The target is a FixH family protein from Poseidonibacter lekithochrous.

Target sequence: MKILTNILLVSVLGLGFAQAKDKDYSASIEGEQALKVGVNQINVSIKSKTIPVYNADVKLKVFQENNKIMTYKTKKINKEGKYVFNVNLEQKGTYNYLLSYKRMGGVIHRVRGDWEVR

Starting antibody Fv, with heavy (HC) and light (LC) chains each numbered sequentially: VH: EVQLVESGGGLVQPGGSLRLSCAASGFTFSSYGMSWVRQAPGKGLEWVSLIRYSGGSTYYADSVKGRFTISRDNSKNTLYLQMNSLRAEDTAVYYCARGTSSPFDNLFGVWGQGTLVTVSS VL: DIQMTQSPSSLSASVGDRVTITCQASQDIDGDLNWYQQKPGKAPKLLIYDYENLATGVPSRFSGSGSGTDFTFTISSLQPEDIATYYCQQKDDFPLTFGQGTKVEIK

Modelled complex:
Amino acid sequence: MKILTNILLVSVLGLGFAQAKDKDYSASIEGEQALKVGVNQINVSIKSKTIPVYNADVKLKVFQENNKIMTYKTKKINKEGKYVFNVNLEQKGTYNYLLSYKRMGGVIHRVRGDWEVR
Amino acid sequence: EVQLVESGGGLVQPGGSLRLSCAASGFTFSSYGMSWVRQAPGKGLEWVSLIRYSGGSTYYADSVKGRFTISRDNSKNTLYLQMNSLRAEDTAVYYCARGTSSPFDNLFGVWGQGTLVTVSS
Amino acid sequence: DIQMTQSPSSLSASVGDRVTITCQASQDIDGDLNWYQQKPGKAPKLLIYDYENLATGVPSRFSGSGSGTDFTFTISSLQPEDIATYYCQQKDDFPLTFGQGTKVEIK
């Protein structure tokens, strides 16, 4: 009974909560720390809680003022389980990005940020 | 209150030019991207052009590219559309619409009441 | 260009009916879709952004859902003031494009 009470309380405050809000999805982006003019490799790891997600549709949009939005898409992972983008950054300065990912039939998840190319 | 008021519509012959204005009030104009959206009589909505909040980037529908120029004067809270080489198919009500500051969230959250442009010989 | 195919082009329904309008994109737009209402003689009004989120002040009888290329707009209980034409609009890529519209009438 006490264990069930605690589980129920966690469910109310946590997961039931959410429809498992975004199902505890997270994305980590690598390759941001040394961006340069030209082609840059950006690696994205996607997890549901602690479990890697290998079957996502992943889209990366990149924008800089006075330029068109660049769009990159992939469904494939590399040997390390990461989604790889080769992003061409033609000028120095600030870029905005939008990372979107989903599993088939699933909820769309988005991560926004900025890059500085020096 | 937030308002967008279009002006400058009228009757013009094919090949002519017209300049539309949109006066904005009730919000910080320089923080929002702005668009022109048109509607031919009895027809649906067609996006025409968008300008970023700073004026840094502009975008055009293919049907108007090279003929229309969107611009803004943030000091006067005014959006403009210069329309050159007008054609009969440009006949429409032209709406001014407020967007966002984001390059990825191109929506039309506030609309003016529109100004009619008629291109007829 | 991303084409938006909206259906039906028109419909008639009774007050209290559930109304469903669909919008199909020519490519996956990742939920970058908005819905607008245009009452006769008026400017359009944003109802739903990012396929499922109600704009401020929009009644809860309006809803949106979908994924990928297929999106649905629903009025759960049609009211007399909902007579309008409804448009979907994609914002995934330029040029920004609208569906052809769905005219909703009360029979």

All structures and binding outcomes here are computed predictions, untested by experiment.

What happens when HC Arg52 changes to Ala and HC Asp105 to Glu? Predicted binding is much weaker than for the starting design, and no reliable pose emerges. In the starting design, Arg52 rests against target Phe63 and pairs with target Glu65, while Asp105 forms a salt bridge to target Arg112. Glu keeps its charge but Ala loses both charge and reach, making it the likelier cause.

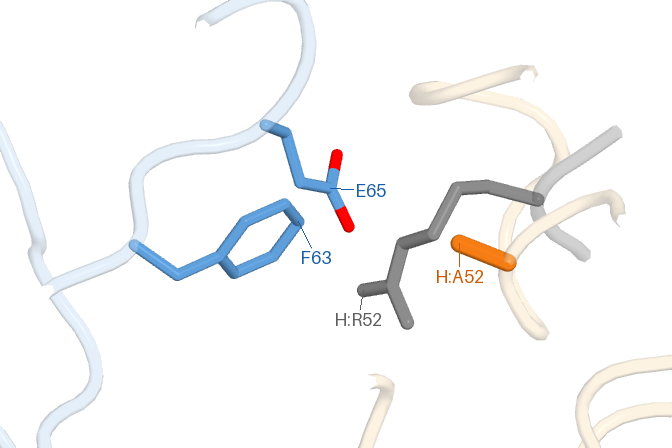
HC Arg52 to Ala, with the old side chain gray, the new one orange, and target Phe63 and Glu65 blue. The close-ups each come from a single predicted structure, whose polar contacts are dashed; the text counts only contacts that most of the models share.

How about HC Pro103 to Tyr, LC Asp30 to Gln and LC Gly31 to Thr? The modelled interface deteriorates sharply, leaving the antibody's placement uncertain. The changes remove a compact ring lying against target Phe63 and an acid paired with target Lys59 and Lys102, and add bulk near target Ile108 and Arg110. Either crowding or lost charge could be responsible.

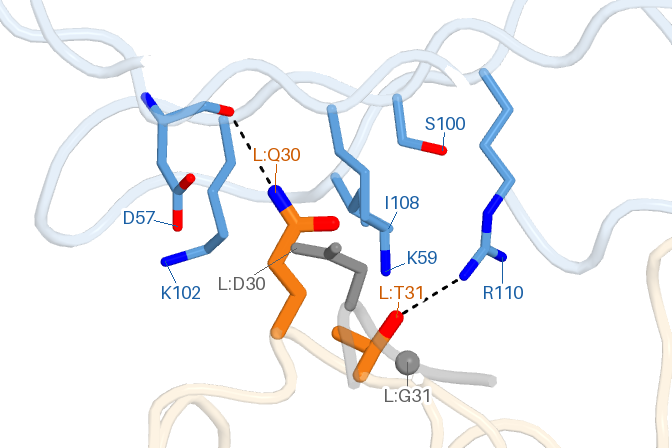
LC Asp30 to Gln and Gly31 to Thr, with target Lys59, Lys102, Ile108 and Arg110.

What do HC Ser57 to Thr and LC Asp30 to Asn do? The modelled interaction gets stronger, and this candidate becomes the running best. Thr57 keeps serine's hydrogen bonds to target Glu65 and the Asn66 backbone and adds contact with target Phe63, plausibly through its extra methyl group. Asn30 gives up the salt bridges but still leans on target Lys59 and hydrogen-bonds to Lys102. HC Pro103 also gains contact with target Asn96. Neither change can be credited alone.

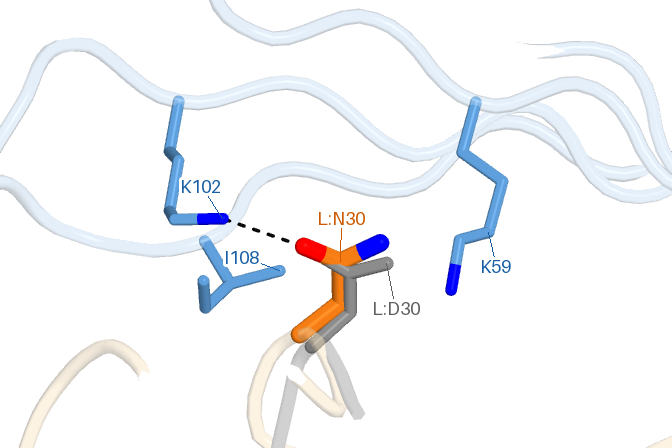
LC Asp30 to Asn, with target Lys59, Lys102 and Ile108.

Where do HC Ser54 to Tyr, HC Gly56 to Ser and LC Gln27 to Asn lead? Together they are predicted to be strongly deleterious. Ser56 gains a hydrogen bond to target Glu65, while positions 54 and 27 lose their faint contacts with target Glu65 and Lys73, respectively. These small differences do not explain so large a drop.

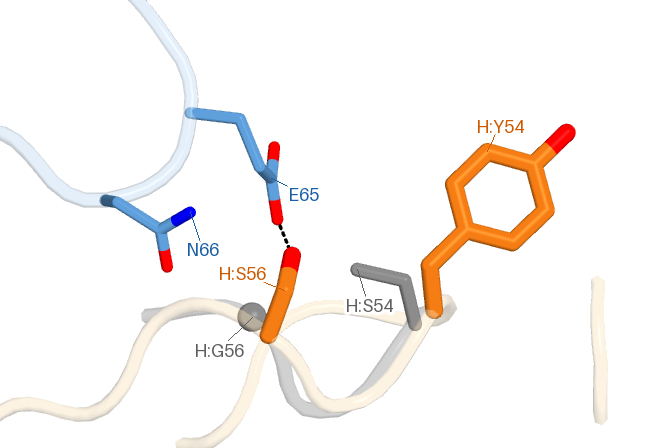
HC Gly56 to Ser and Ser54 to Tyr, with target Glu65 and Asn66.

What if HC Thr57 returns to Ser while HC Asp105 changes to Glu? Predicted binding is weaker. Ser57 keeps the hydrogen bonds but loses target Phe63, and HC Pro103 loses target Asn96. Glu105 still pairs with target Arg112, so lost packing is the more visible cost. That surviving salt bridge also suggests that removing HC Arg52 is the bigger problem in the first candidate.

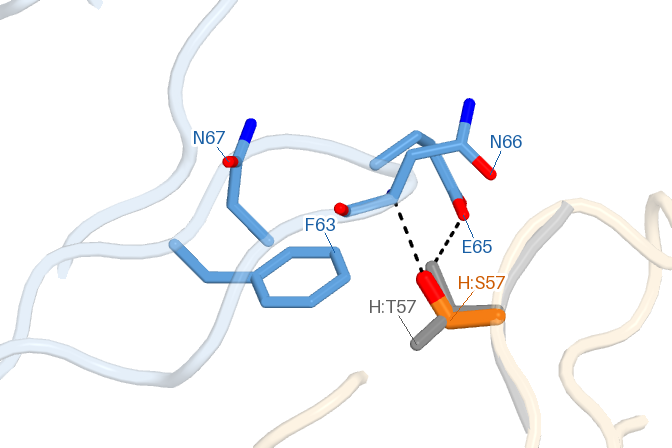
HC Thr57 to Ser near target Phe63, Glu65 and Asn66, with the old binder laid onto the new pose.

How does the design respond to HC Gly56 to Asp, Tyr59 to Glu and Asp105 to Glu? The modelled interaction gets far weaker, with no dependable pose. In the running best, Gly56 sits near target Glu65, and Tyr59 grazes target Phe63, Asn67 and Ile69. New acids here may be repelled by Glu65 and poorly matched to the hydrophobic side chains nearby.

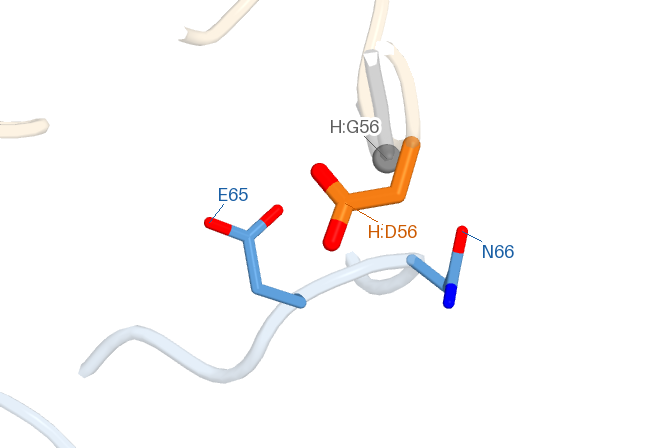
HC Gly56 to Asp, laid onto the earlier design's pose beside target Glu65 and Asn66.

What comes of HC Pro103 to Tyr, HC Phe104 to Tyr and LC Asn30 to Glu? This combination is predicted to be highly deleterious, and the complex cannot be modelled with confidence. Phe104 normally nestles among target Lys61, Phe63, Ile69, Asn96, Tyr97 and Leu98, with Pro103 alongside. An added hydroxyl and a bulkier neighbour may not fit there, though Glu30 could also disturb the contacts around target Lys102.

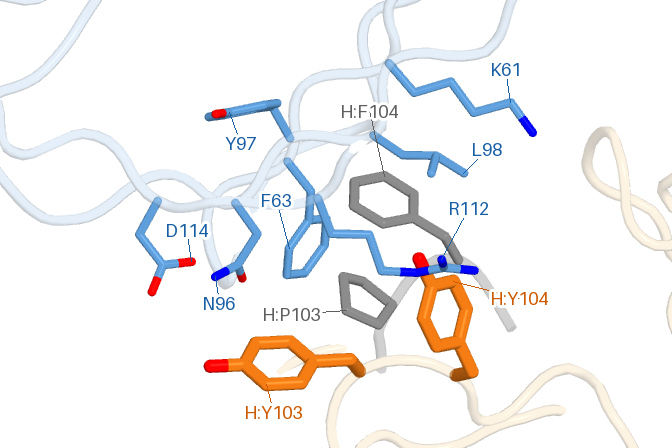
HC Phe104 to Tyr and Pro103 to Tyr, laid onto the earlier design's pose with target Lys61, Phe63, Asn96 and Leu98.

And HC Ser54 to Asp with LC Asn30 to Asp and LC Asp92 to Tyr? Predicted binding is far weaker, and no convincing pose remains. Asp92 forms salt bridges with target Lys59 and Lys61, which Tyr cannot make, and Asp54 would bring a like charge near target Glu65. Asp30 is a less likely cause, since the starting design accommodates it.

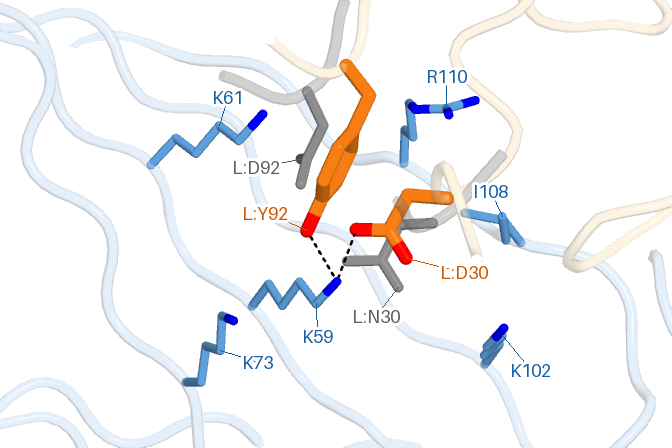
LC Asn30 to Asp and Asp92 to Tyr, with target Lys59, Lys61 and Lys102.

What is the effect of HC Tyr53 to Arg and HC Tyr59 to Ser? The modelled interface deteriorates badly. Despite its opposite charge, Arg53 only skims target Glu65, as Tyr does, and Ser59 loses the light contacts with target Phe63, Asn67 and Ile69. The salt bridge from HC Arg52 to Glu65 disappears, as does the hydrogen bond from LC Asn30 to target Lys102. One or both tyrosines may help position other residues.

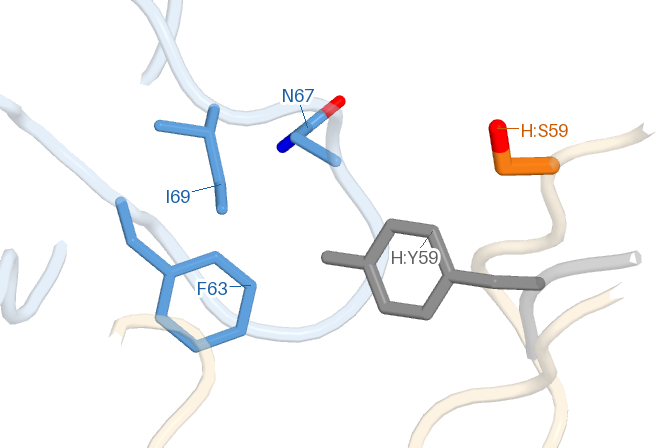
HC Tyr59 to Ser, with target Phe63, Asn67 and Ile69.

How do LC Asn30 to Gly, Asp32 to Glu and Glu52 to Lys fare? The modelled interface improves, and all three join the running best. Gly30 merely brushes target Lys59 and Ile108, Glu32 keeps the salt bridge to target Arg110 but loses Lys61, and LC Asp28 parts from target Lys102. Position 52 has no lasting contact either way.

In exchange, LC Asp50 settles against target Arg110, LC Tyr51 hydrogen-bonds to the target's Ile108 backbone, and HC Phe104 reaches target Val62. A flexible glycine might let the loops seat differently, but the changes are not tested separately.

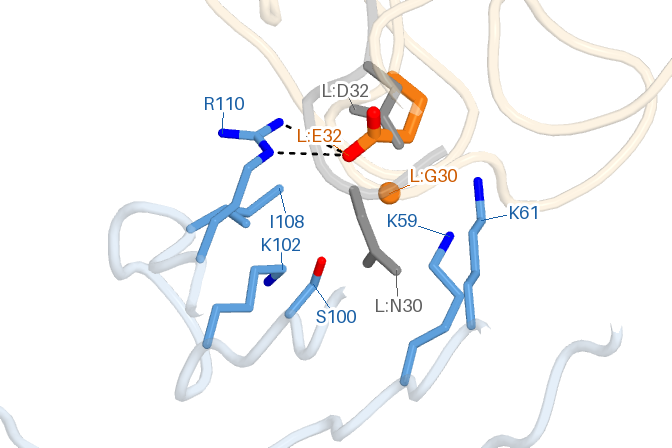
LC Asn30 to Gly and Asp32 to Glu, with target Lys59, Lys61, Lys102, Ile108 and Arg110.

What follows from HC Ser54 to Gln, HC Phe104 to Gln and LC Glu32 to Thr? The modelled interaction gets much weaker, and its geometry becomes uncertain. Gln104 offers a polar amide to a largely hydrophobic patch, while Thr32 has no charge to pair with target Arg110. Either seems more likely to matter than the change at position 54, which only grazes target Glu65.

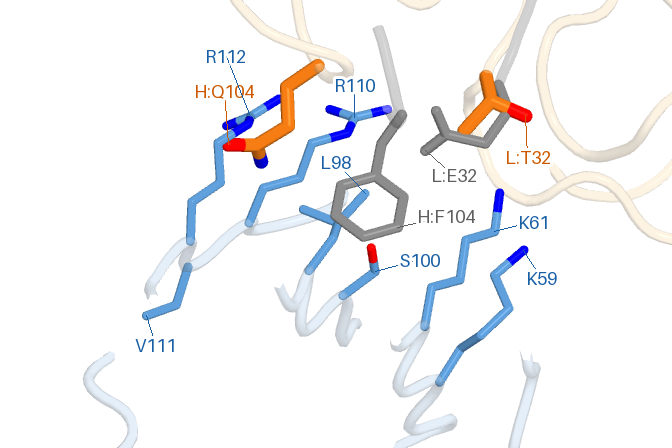
HC Phe104 to Gln and LC Glu32 to Thr, laid onto the earlier design's pose with target Lys59, Lys61, Leu98 and Arg110.

What about HC Thr57 to Ser alongside LC Gly31 to Asp? Predicted binding is much weaker, and the pose shifts. Asp31 replaces glycine's backbone hydrogen bond to target Arg110 with a salt bridge and touches target Ile108. LC Asp50 also pairs with Arg110, while LC Glu32 switches to target Lys59 and Lys61. Meanwhile, packing is lost between HC position 57 and target Phe63, HC Pro103 and target Asn96, and Asp50 and Arg110. The new charge pairs apparently cannot offset these losses.

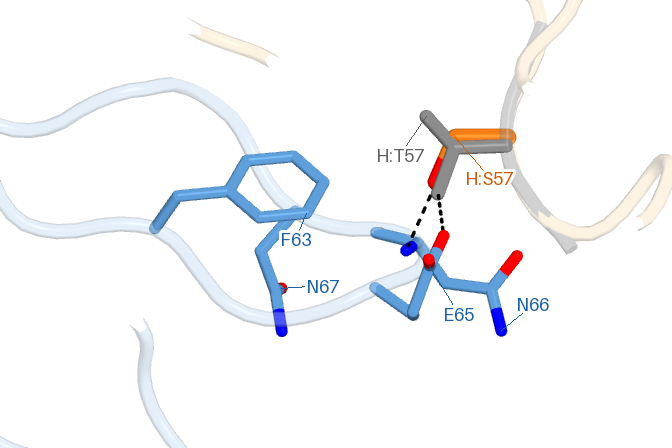
HC Thr57 to Ser, with target Phe63, Glu65, Asn66 and Asn67.

How does a candidate with HC Gly56 to Val, HC Phe104 to Leu and LC Ile29 to Thr compare? The modelled interface deteriorates severely, with no trustworthy pose. Leu is hydrophobic but lacks the flat ring that spans the patch around target Phe63 and Leu98. Val56 could also strain its loop near target Glu65, and Thr29 could loosen the loop near target Lys59, so the cause is unresolved.

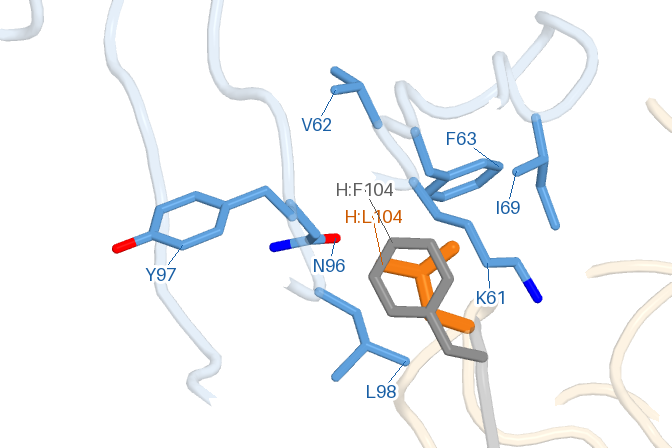
HC Phe104 to Leu, with target Lys61, Val62, Phe63, Ile69 and Leu98.

What results from HC Asn106 to Gln, HC Leu107 to Tyr and LC Lys91 to Tyr? The set is predicted to be beneficial and is carried forward. Neither HC position holds a stable target contact before or after, and position 91 stays only just within reach of target Lys61. Elsewhere, LC Glu32 adds salt bridges to target Lys59 and Lys61, and LC Asp50 trades packing on target Arg110 for a salt bridge, although LC Gly31 loses its backbone hydrogen bond there. Removing a positive charge near the target's lysines may help, as may indirect reshaping of the loops.

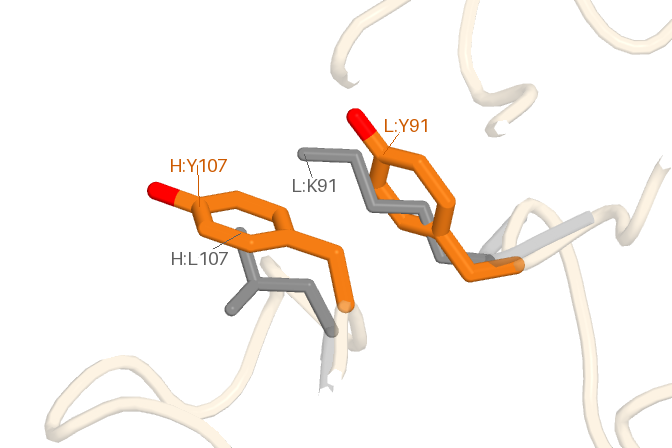
LC Lys91 to Tyr and HC Leu107 to Tyr, with no target residue close enough to be drawn.

This last candidate is the best overall, with a confidently modelled interface and much stronger predicted binding than the start. It carries HC Thr57, Gln106 and Tyr107, and LC Gly30, Glu32, Lys52 and Tyr91.

Final sequence: VH: EVQLVESGGGLVQPGGSLRLSCAASGFTFSSYGMSWVRQAPGKGLEWVSLIRYSGGTTYYADSVKGRFTISRDNSKNTLYLQMNSLRAEDTAVYYCARGTSSPFDQYFGVWGQGTLVTVSS VL: DIQMTQSPSSLSASVGDRVTITCQASQDIGGELNWYQQKPGKAPKLLIYDYKNLATGVPSRFSGSGSGTDFTFTISSLQPEDIATYYCQQYDDFPLTFGQGTKVEIK

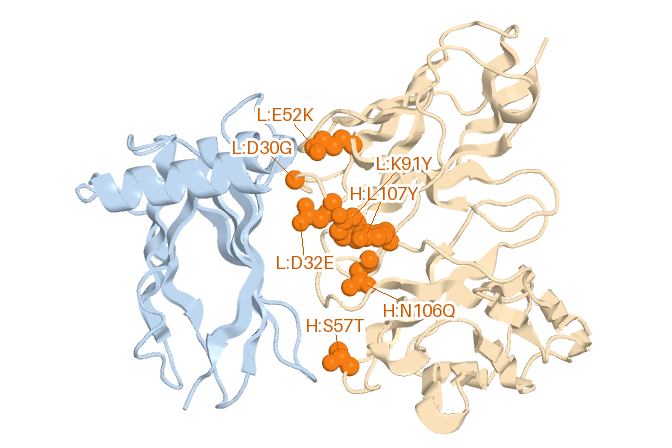
The final complex, with the target pale blue, the binder pale orange and the side chains that differ from the start as orange spheres.

For this target, the predictions favor a hydrophobic center flanked by complementary charges. HC Phe104 and compact Pro103 cover the patch around target Phe63, Asn96 and Leu98. HC Arg52 and Thr57 each combine packing on Phe63 with a polar contact to target Glu65. Acids suit the basic surface: LC Glu32 and Asp92 for target Lys59 and Lys61, LC Glu32 and Asp50 for target Arg110, and HC Asp105 for target Arg112. LC Tyr51 adds packing and a hydrogen bond at target Ile108, while LC position 30 can be small and neutral.

Because every candidate combines changes, the warnings are inferences. The predictions disfavor replacing HC Arg52, Pro103, Phe104 or LC Asp92, placing acids near target Glu65, and altering the lightly contacting HC residues Tyr53, Ser54, Gly56 and Tyr59. They favor extra salt bridges when the central packing stays intact.